Designing an antibody Fv against translation initiation factor IF-1

The target is IF-1 from Thermus thermophilus: MAKEKDTIRTEGVVTEALPNATFRVKLDSGPEILAYISGKMRMHYIRILPGDRVVVEITPYDPTRGRIVYRK

The starting antibody is: VH: EVQLVESGGGLVQPGGSLRLSCAASGFELSNYLLNWVRQAPGKGLEWVGQIAPELLGGTTHYAESVKGRFTISRDDSKNSLYLQMNSLKTEDTAVYYCARRENSWDRRRNYWGQGTTVTVSS VL: DIVMTQTPLSLSVTPGQPASISCKSSQSLKFFDFANFLNWVLQKPGQSPQRLIYEVKHRASGVPDRFSGSGSGTDFTLKISRVEAEDVGVYYCMQELGPSTFGQGTKLEIK

Backbone model:
Amino acid sequence: MAKEKDTIRTEGVVTEALPNATFRVKLDSGPEILAYISGKMRMHYIRILPGDRVVVEITPYDPTRGRIVYRK
Amino acid sequence: EVQLVESGGGLVQPGGSLRLSCAASGFELSNYLLNWVRQAPGKGLEWVGQIAPELLGGTTHYAESVKGRFTISRDDSKNSLYLQMNSLKTEDTAVYYCARRENSWDRRRNYWGQGTTVTVSS
Amino acid sequence: DIVMTQTPLSLSVTPGQPASISCKSSQSLKFFDFANFLNWVLQKPGQSPQRLIYEVKHRASGVPDRFSGSGSGTDFTLKISRVEAEDVGVYYCMQELGPSTFGQGTKLEIK
């Protein structure tokens, strides 16, 4: 189970908005991952657009998926 | 058309080794987390292990039943996934499938191969 | 390991009638605070497994709309509104939150 305390925060740039509040994010380390907008950001009506710089939480177990927790 | 094709199965004695291959066509393996899943005769599906994309660290994870005996590798230049099976036991007898992790930006059907049969018997 | 429990394990249905399959997980399948990584897979007789439903409710390409999924957290359901002969096979729920695990399978037959 993915828990917040077992996560790594990293930065990237949104390259594409996808259905169901998901996004492709190119990490500064190079790869693209699938990222979901956090519930907190949805509650505050934060919009994420291609080109936005974001902070993403990922887990060591499955680094191909993450949660966007902050838009810069 | 997206395809995954397993090969390398066969009859092996307990304690033996076998190497399975999974060749992909219609997509680039390099972008995907990949799984091996097996199915013993008359039984349900059992996850064997996974390997992440190389650019995301290429990390592997295994079911406890195979840890230390099986090794997953990938060769993205050949668009292929491999399963090295050592110290085989009779309970490893199964059809072995390779499968691609599903994600929201690629929704094509048939993310599973046809399977290759491994029989471990004295 | 996250244990996936399916009920029923076998189901015999008259064509045109509905069918329902339950899947329960030993732990919540929520990814962080919203997504649930619960999938449904169908293995038709003599075939390899095929994707049916991903992330609880989203149909894979080519899956008829008579298939629907629902649920959240630990309780999930697959429904077939009108069973057809081509729907026979074994249905598995599976989770991808951690190391993947599968339910026991539900064999669907036509009576």

Antibody residues are marked HC (heavy chain) or LC (light chain) and numbered sequentially along each chain, not by an antibody scheme. No experiment stands behind the structures or binding outcomes here; all are computed.

In the starting model, CDR-L1 covers target Y36, R65 and R67, with LC D33 forming a salt bridge to the last of these. CDR-H2 lies against target P31, P63 and T64, and CDR-L3 meets target Y61. From CDR-H3, HC R101 pairs with target D62, while HC W105 rests on target L18, R24, I33 and L34. This design is the current lead as we begin.

1. The LC F31->V candidate shows poorer predicted binding. In the current lead, this CDR-L1 phenylalanine lies against target A2, Y36, R65 and G66; with valine, the complex cannot be modelled reliably. A short, branched side chain probably cannot span the surface that the ring covers.

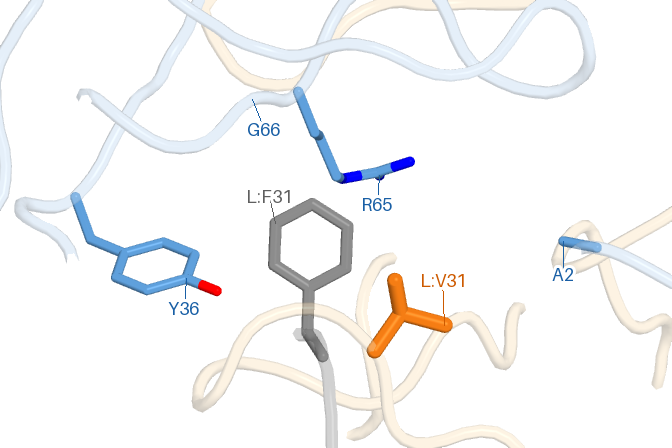
LC F31->V beside target A2, Y36, R65 and G66, with the old side chain in gray, the new one in orange and target residues in blue. Each close-up shows one of several predicted models, with close polar atoms joined by dashes; the text follows the consensus of the predictions, so the two can differ.

2. Modelling LC F31->I against the target places it below the current lead. Isoleucine is larger than valine, yet it too yields no dependable pose. Together the two replacements suggest that hydrophobicity is not enough here, and that a flat ring better suits target Y36 and R65. LC F31 stays.

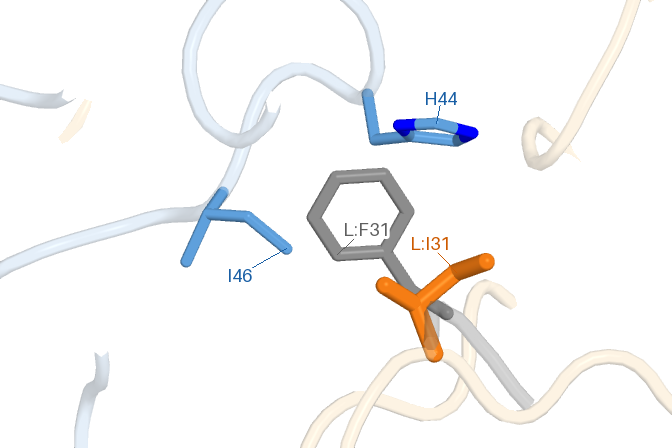
LC F31->I with target H44 and I46, the old binder superimposed on the new pose.

3. For LC L97->F, the prediction is reduced affinity. This CDR-L3 leucine touches target M1, at the very start of the target chain. The phenylalanine candidate has no trustworthy placement, so contacts cannot explain the loss, and leucine is retained.

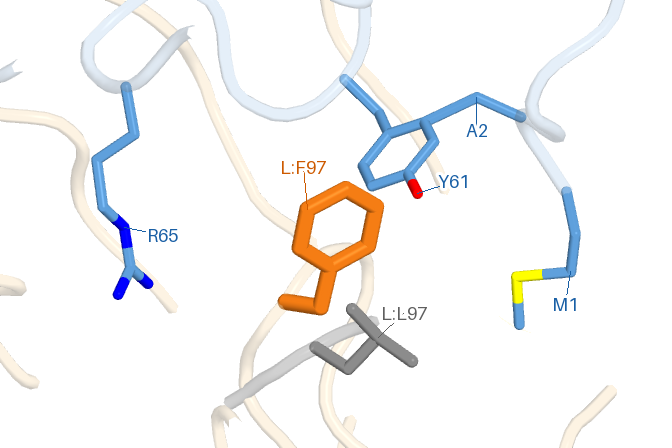
LC L97->F with target M1, A2, Y61 and R65.

4. Assessed for binding to IF-1, the HC W105->L candidate is expected to bind less strongly than the current lead. The CDR-H3 tryptophan spreads across target L18, R24, I33 and L34, whereas leucine leaves the pose uncertain. A broad indole can cover both aliphatic groups and an arginine, which leucine probably cannot match.

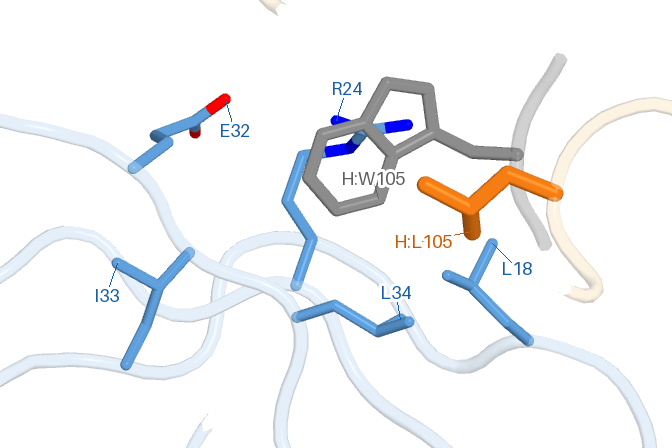
HC W105->L with target L18, R24, E32, I33 and L34.

5. The LC G98->K candidate shows essentially unchanged predicted binding. In CDR-L3, the glycine's backbone hydrogen bond to target Y61 gives way to lysine packing on the same residue. Elsewhere, HC T59 gains a hydrogen bond to the backbone of target P60, while LC F31 loses contact with target A2 and R65. The gains and losses may cancel, and the replacement is not kept.

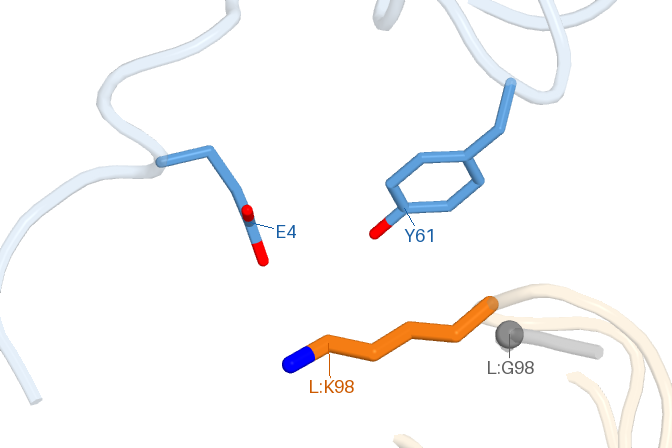
LC G98->K with target E4 and Y61.

6. The calculation places LC F34->V above the current lead. This CDR-L1 phenylalanine contacts target Y36, I37, S38, R42 and R67; valine keeps only target Y36 and R67, and LC F32 also loses touch with target E57. Lost contacts do not explain an improvement, though the smaller side chain may let the loop settle more comfortably. The candidate becomes the current lead.

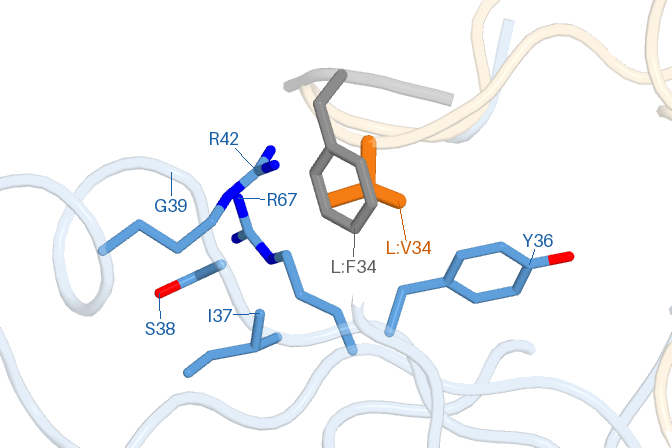
LC F34->V with target Y36, I37, S38, G39, R42 and R67.

7. For LC A35->F, the prediction is greatly reduced affinity. Alanine sits against target Y36 from within CDR-L1, and phenylalanine gives no credible bound arrangement. Several light-chain residues already surround that tyrosine, so there is plausibly no room for another ring. Alanine remains.

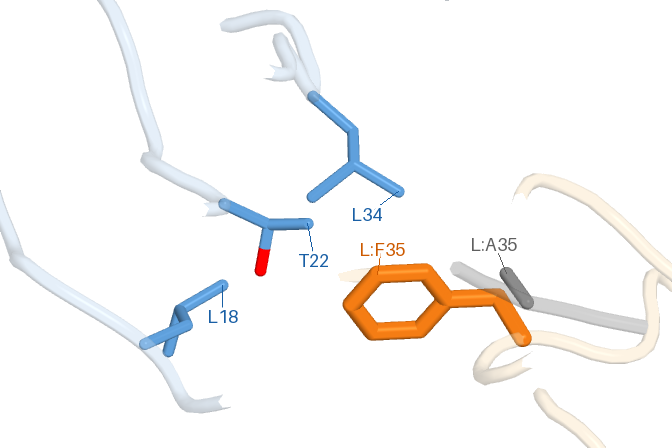
LC A35->F with target L18, T22 and L34, the old binder superimposed on the new pose.

8. The HC L56->M candidate is expected to bind less strongly than the current lead. From CDR-H2, leucine touches target P31, P63 and T64. Methionine keeps the prolines and reaches target L27 but gives up target T64. CDR-H3 contacts also change, with some gained and those of HC R101 and E102 to target R65 partly lost. The flexible methionine may fit this patch less snugly than branched leucine.

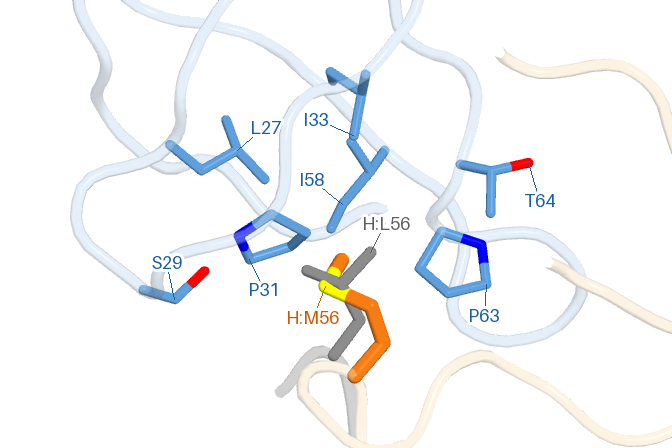
HC L56->M with target L27, P31, P63, T64 and nearby residues.

9. The HC S104->A candidate shows slightly better predicted binding. Serine, in CDR-H3, only grazes target L18, T22 and L34. Alanine rests against target R24, I33 and L34, and makes a backbone hydrogen bond to that arginine. Its neighbour HC W105 trades target L18 and R24 for target E32, which may limit the benefit. Removing a hydroxyl plausibly suits this partly nonpolar surface, and the replacement joins LC V34 in the current lead.

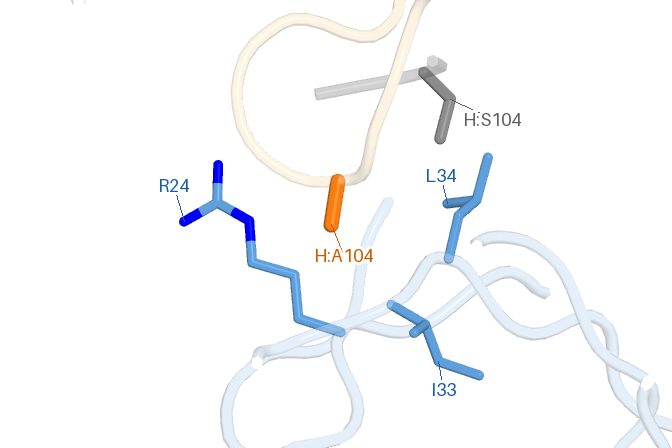
HC S104->A with target R24, I33 and L34, the old binder superimposed on the new pose.

10. Modelling puts LC P99->L below the current lead. Either residue at this CDR-L3 position contacts target Y61, so the local packing offers little explanation. Farther away, amid other rearrangements, HC A104 stops packing against target R24 and L34. Proline restricts the backbone and may hold the loop in a useful shape; it is retained.

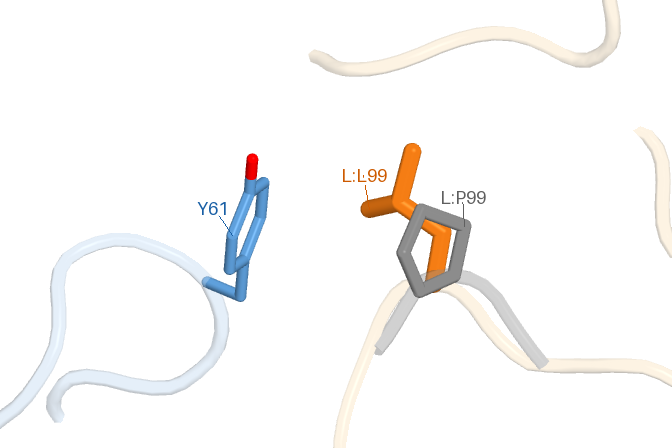
LC P99->L with target Y61.

11. For HC A52->F, the prediction is slightly enhanced affinity. In the current lead this CDR-H2 alanine scarcely reaches target P63, while phenylalanine lies against both target D62 and P63. New hydrogen bonds link HC R107 to target T22 and the LC E96 backbone to target R65, although HC A104 loses its bond to target R24. The ring seems to fill spare space, and aromatic faces often pair well with proline. This replacement is carried forward.

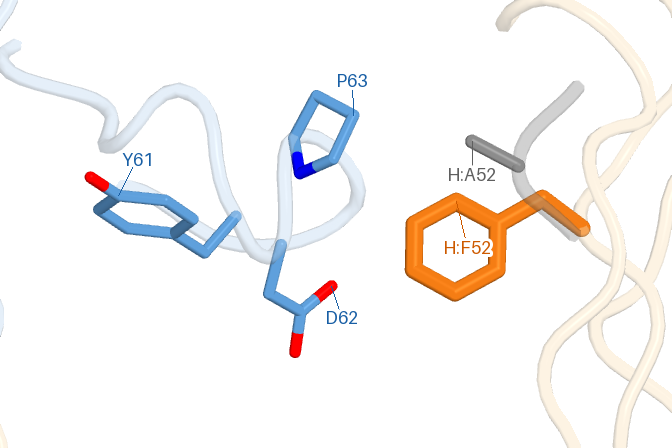
HC A52->F with target Y61, D62 and P63.

12. The LC H58->Q candidate is expected to bind about as strongly as the current lead. The CDR-L2 histidine both packs against and hydrogen-bonds to target N20. Glutamine keeps only the hydrogen bond, while other light-chain residues pick up contacts with target M1 and A2. Either polar side chain appears adequate, and histidine stays.

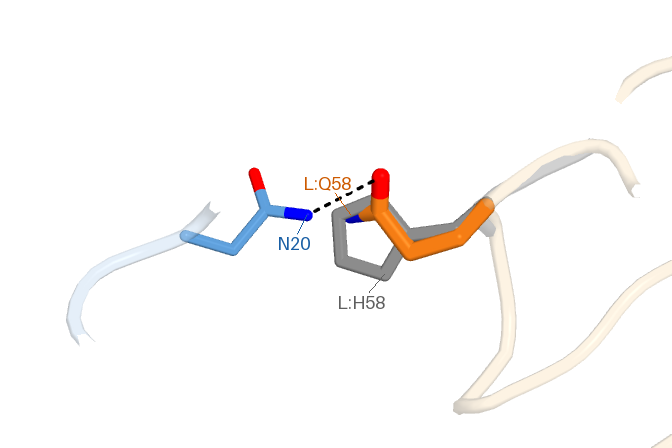
LC H58->Q with target N20.

13. The LC F37->Y candidate shows far poorer predicted binding. This CDR-L1 phenylalanine contacts target Y36 and R65; tyrosine instead touches and hydrogen-bonds to target D62. The pose shifts, and despite new contacts around target Y61, HC F52, P53 and L56 lose their packing on target P63, T64 and P31, respectively. The added hydroxyl apparently cannot fit the original arrangement, a reminder that a new hydrogen bond can come at the expense of the wider interface.

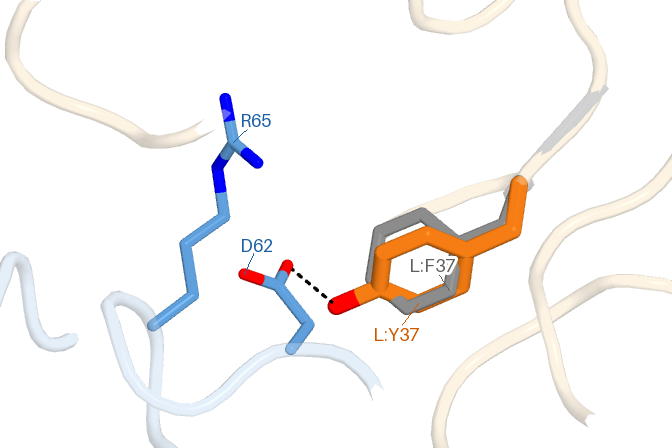
LC F37->Y with target D62 and R65, the old binder superimposed on the new pose.

14. Modelling LC A35->F again, now alongside HC A104 and F52, places it below the current lead. Where alanine touches only target Y36, phenylalanine also reaches target T59, R65 and G66, but the antibody sits in a different pose. As with the earlier attempt, the likely reading is that the ring does not fit the existing arrangement. Alanine is kept.

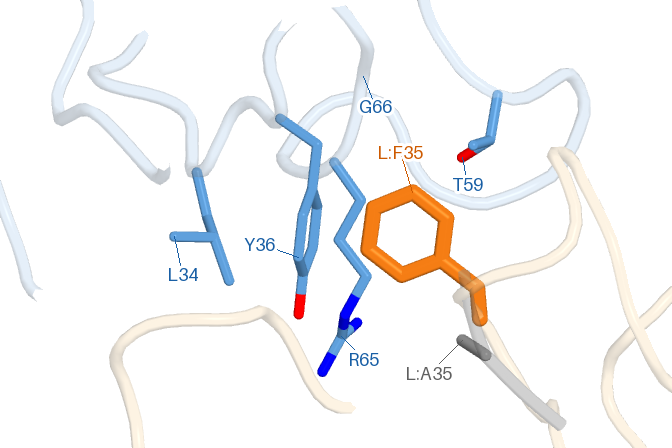
LC A35->F with target L34, Y36, T59, R65 and G66, the old binder superimposed on the new pose.

15. For HC L56->W, the prediction is slightly reduced affinity. Tryptophan keeps target P31 and P63, adds target L27 and I58, and loses target T64. The backbones of HC A104 and W105 gain hydrogen bonds to target R24, which may soften the cost. Methionine also gives up target T64, suggesting that leucine's local fit matters more than a longer reach.

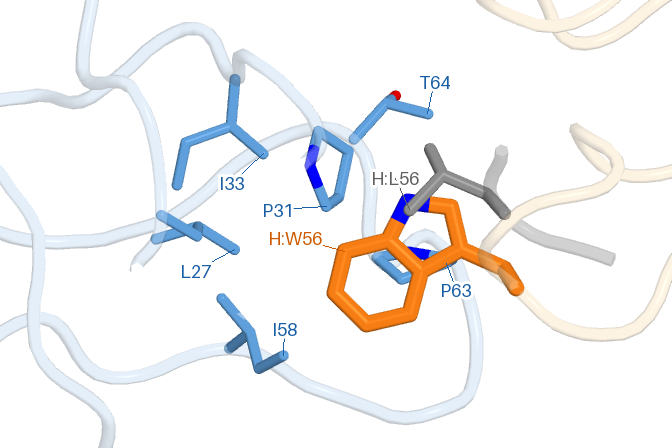
HC L56->W with target L27, P31, I33, I58, P63 and T64.

The best design overall carries LC F34->V, HC S104->A and HC A52->F. It is predicted to bind far better than the starting antibody, with moderate confidence in the modelled interface.

Its sequence is: VH: EVQLVESGGGLVQPGGSLRLSCAASGFELSNYLLNWVRQAPGKGLEWVGQIFPELLGGTTHYAESVKGRFTISRDDSKNSLYLQMNSLKTEDTAVYYCARRENAWDRRRNYWGQGTTVTVSS VL: DIVMTQTPLSLSVTPGQPASISCKSSQSLKFFDVANFLNWVLQKPGQSPQRLIYEVKHRASGVPDRFSGSGSGTDFTLKISRVEAEDVGVYYCMQELGPSTFGQGTKLEIK

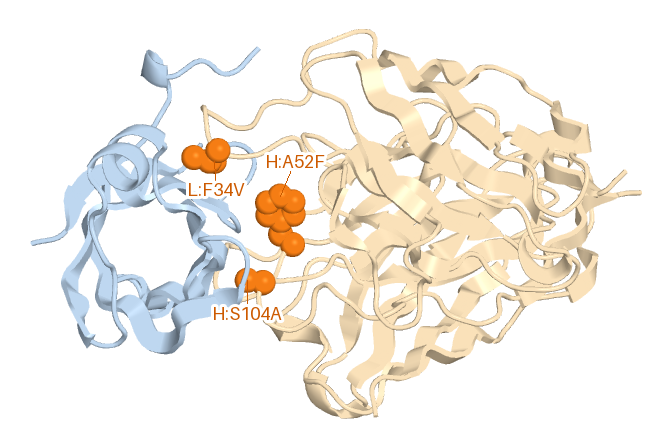
The whole final complex, with the target in pale blue, the antibody in pale orange and the side chains of LC V34, HC A104 and HC F52 as orange spheres.

Against IF-1, the predictions favor a light chain fitted closely around target Y36 and R65, with phenylalanines at LC 31 and 37, a compact valine at LC 34 and a small alanine at LC 35. On the heavy chain they favor phenylalanine at HC 52 and leucine at HC 56 around target P63, plus alanine at HC 104 and tryptophan at HC 105 over target L18, R24 and L34. The salt bridges from LC D33 to target R67 and from HC R101 to target D62 persist in the final model, though no replacement tests them. Either histidine or glutamine at LC 58 can serve target N20.

The predictions argue against swapping the rings at LC 31 and HC 105 for aliphatic side chains, adding bulk at LC 35 or a hydroxyl at LC 37, and lengthening HC 56. They also prefer the original LC L97 and P99 to the larger residues tried. Extra contacts alone are a poor guide, so check whether a new side chain preserves the surrounding fit.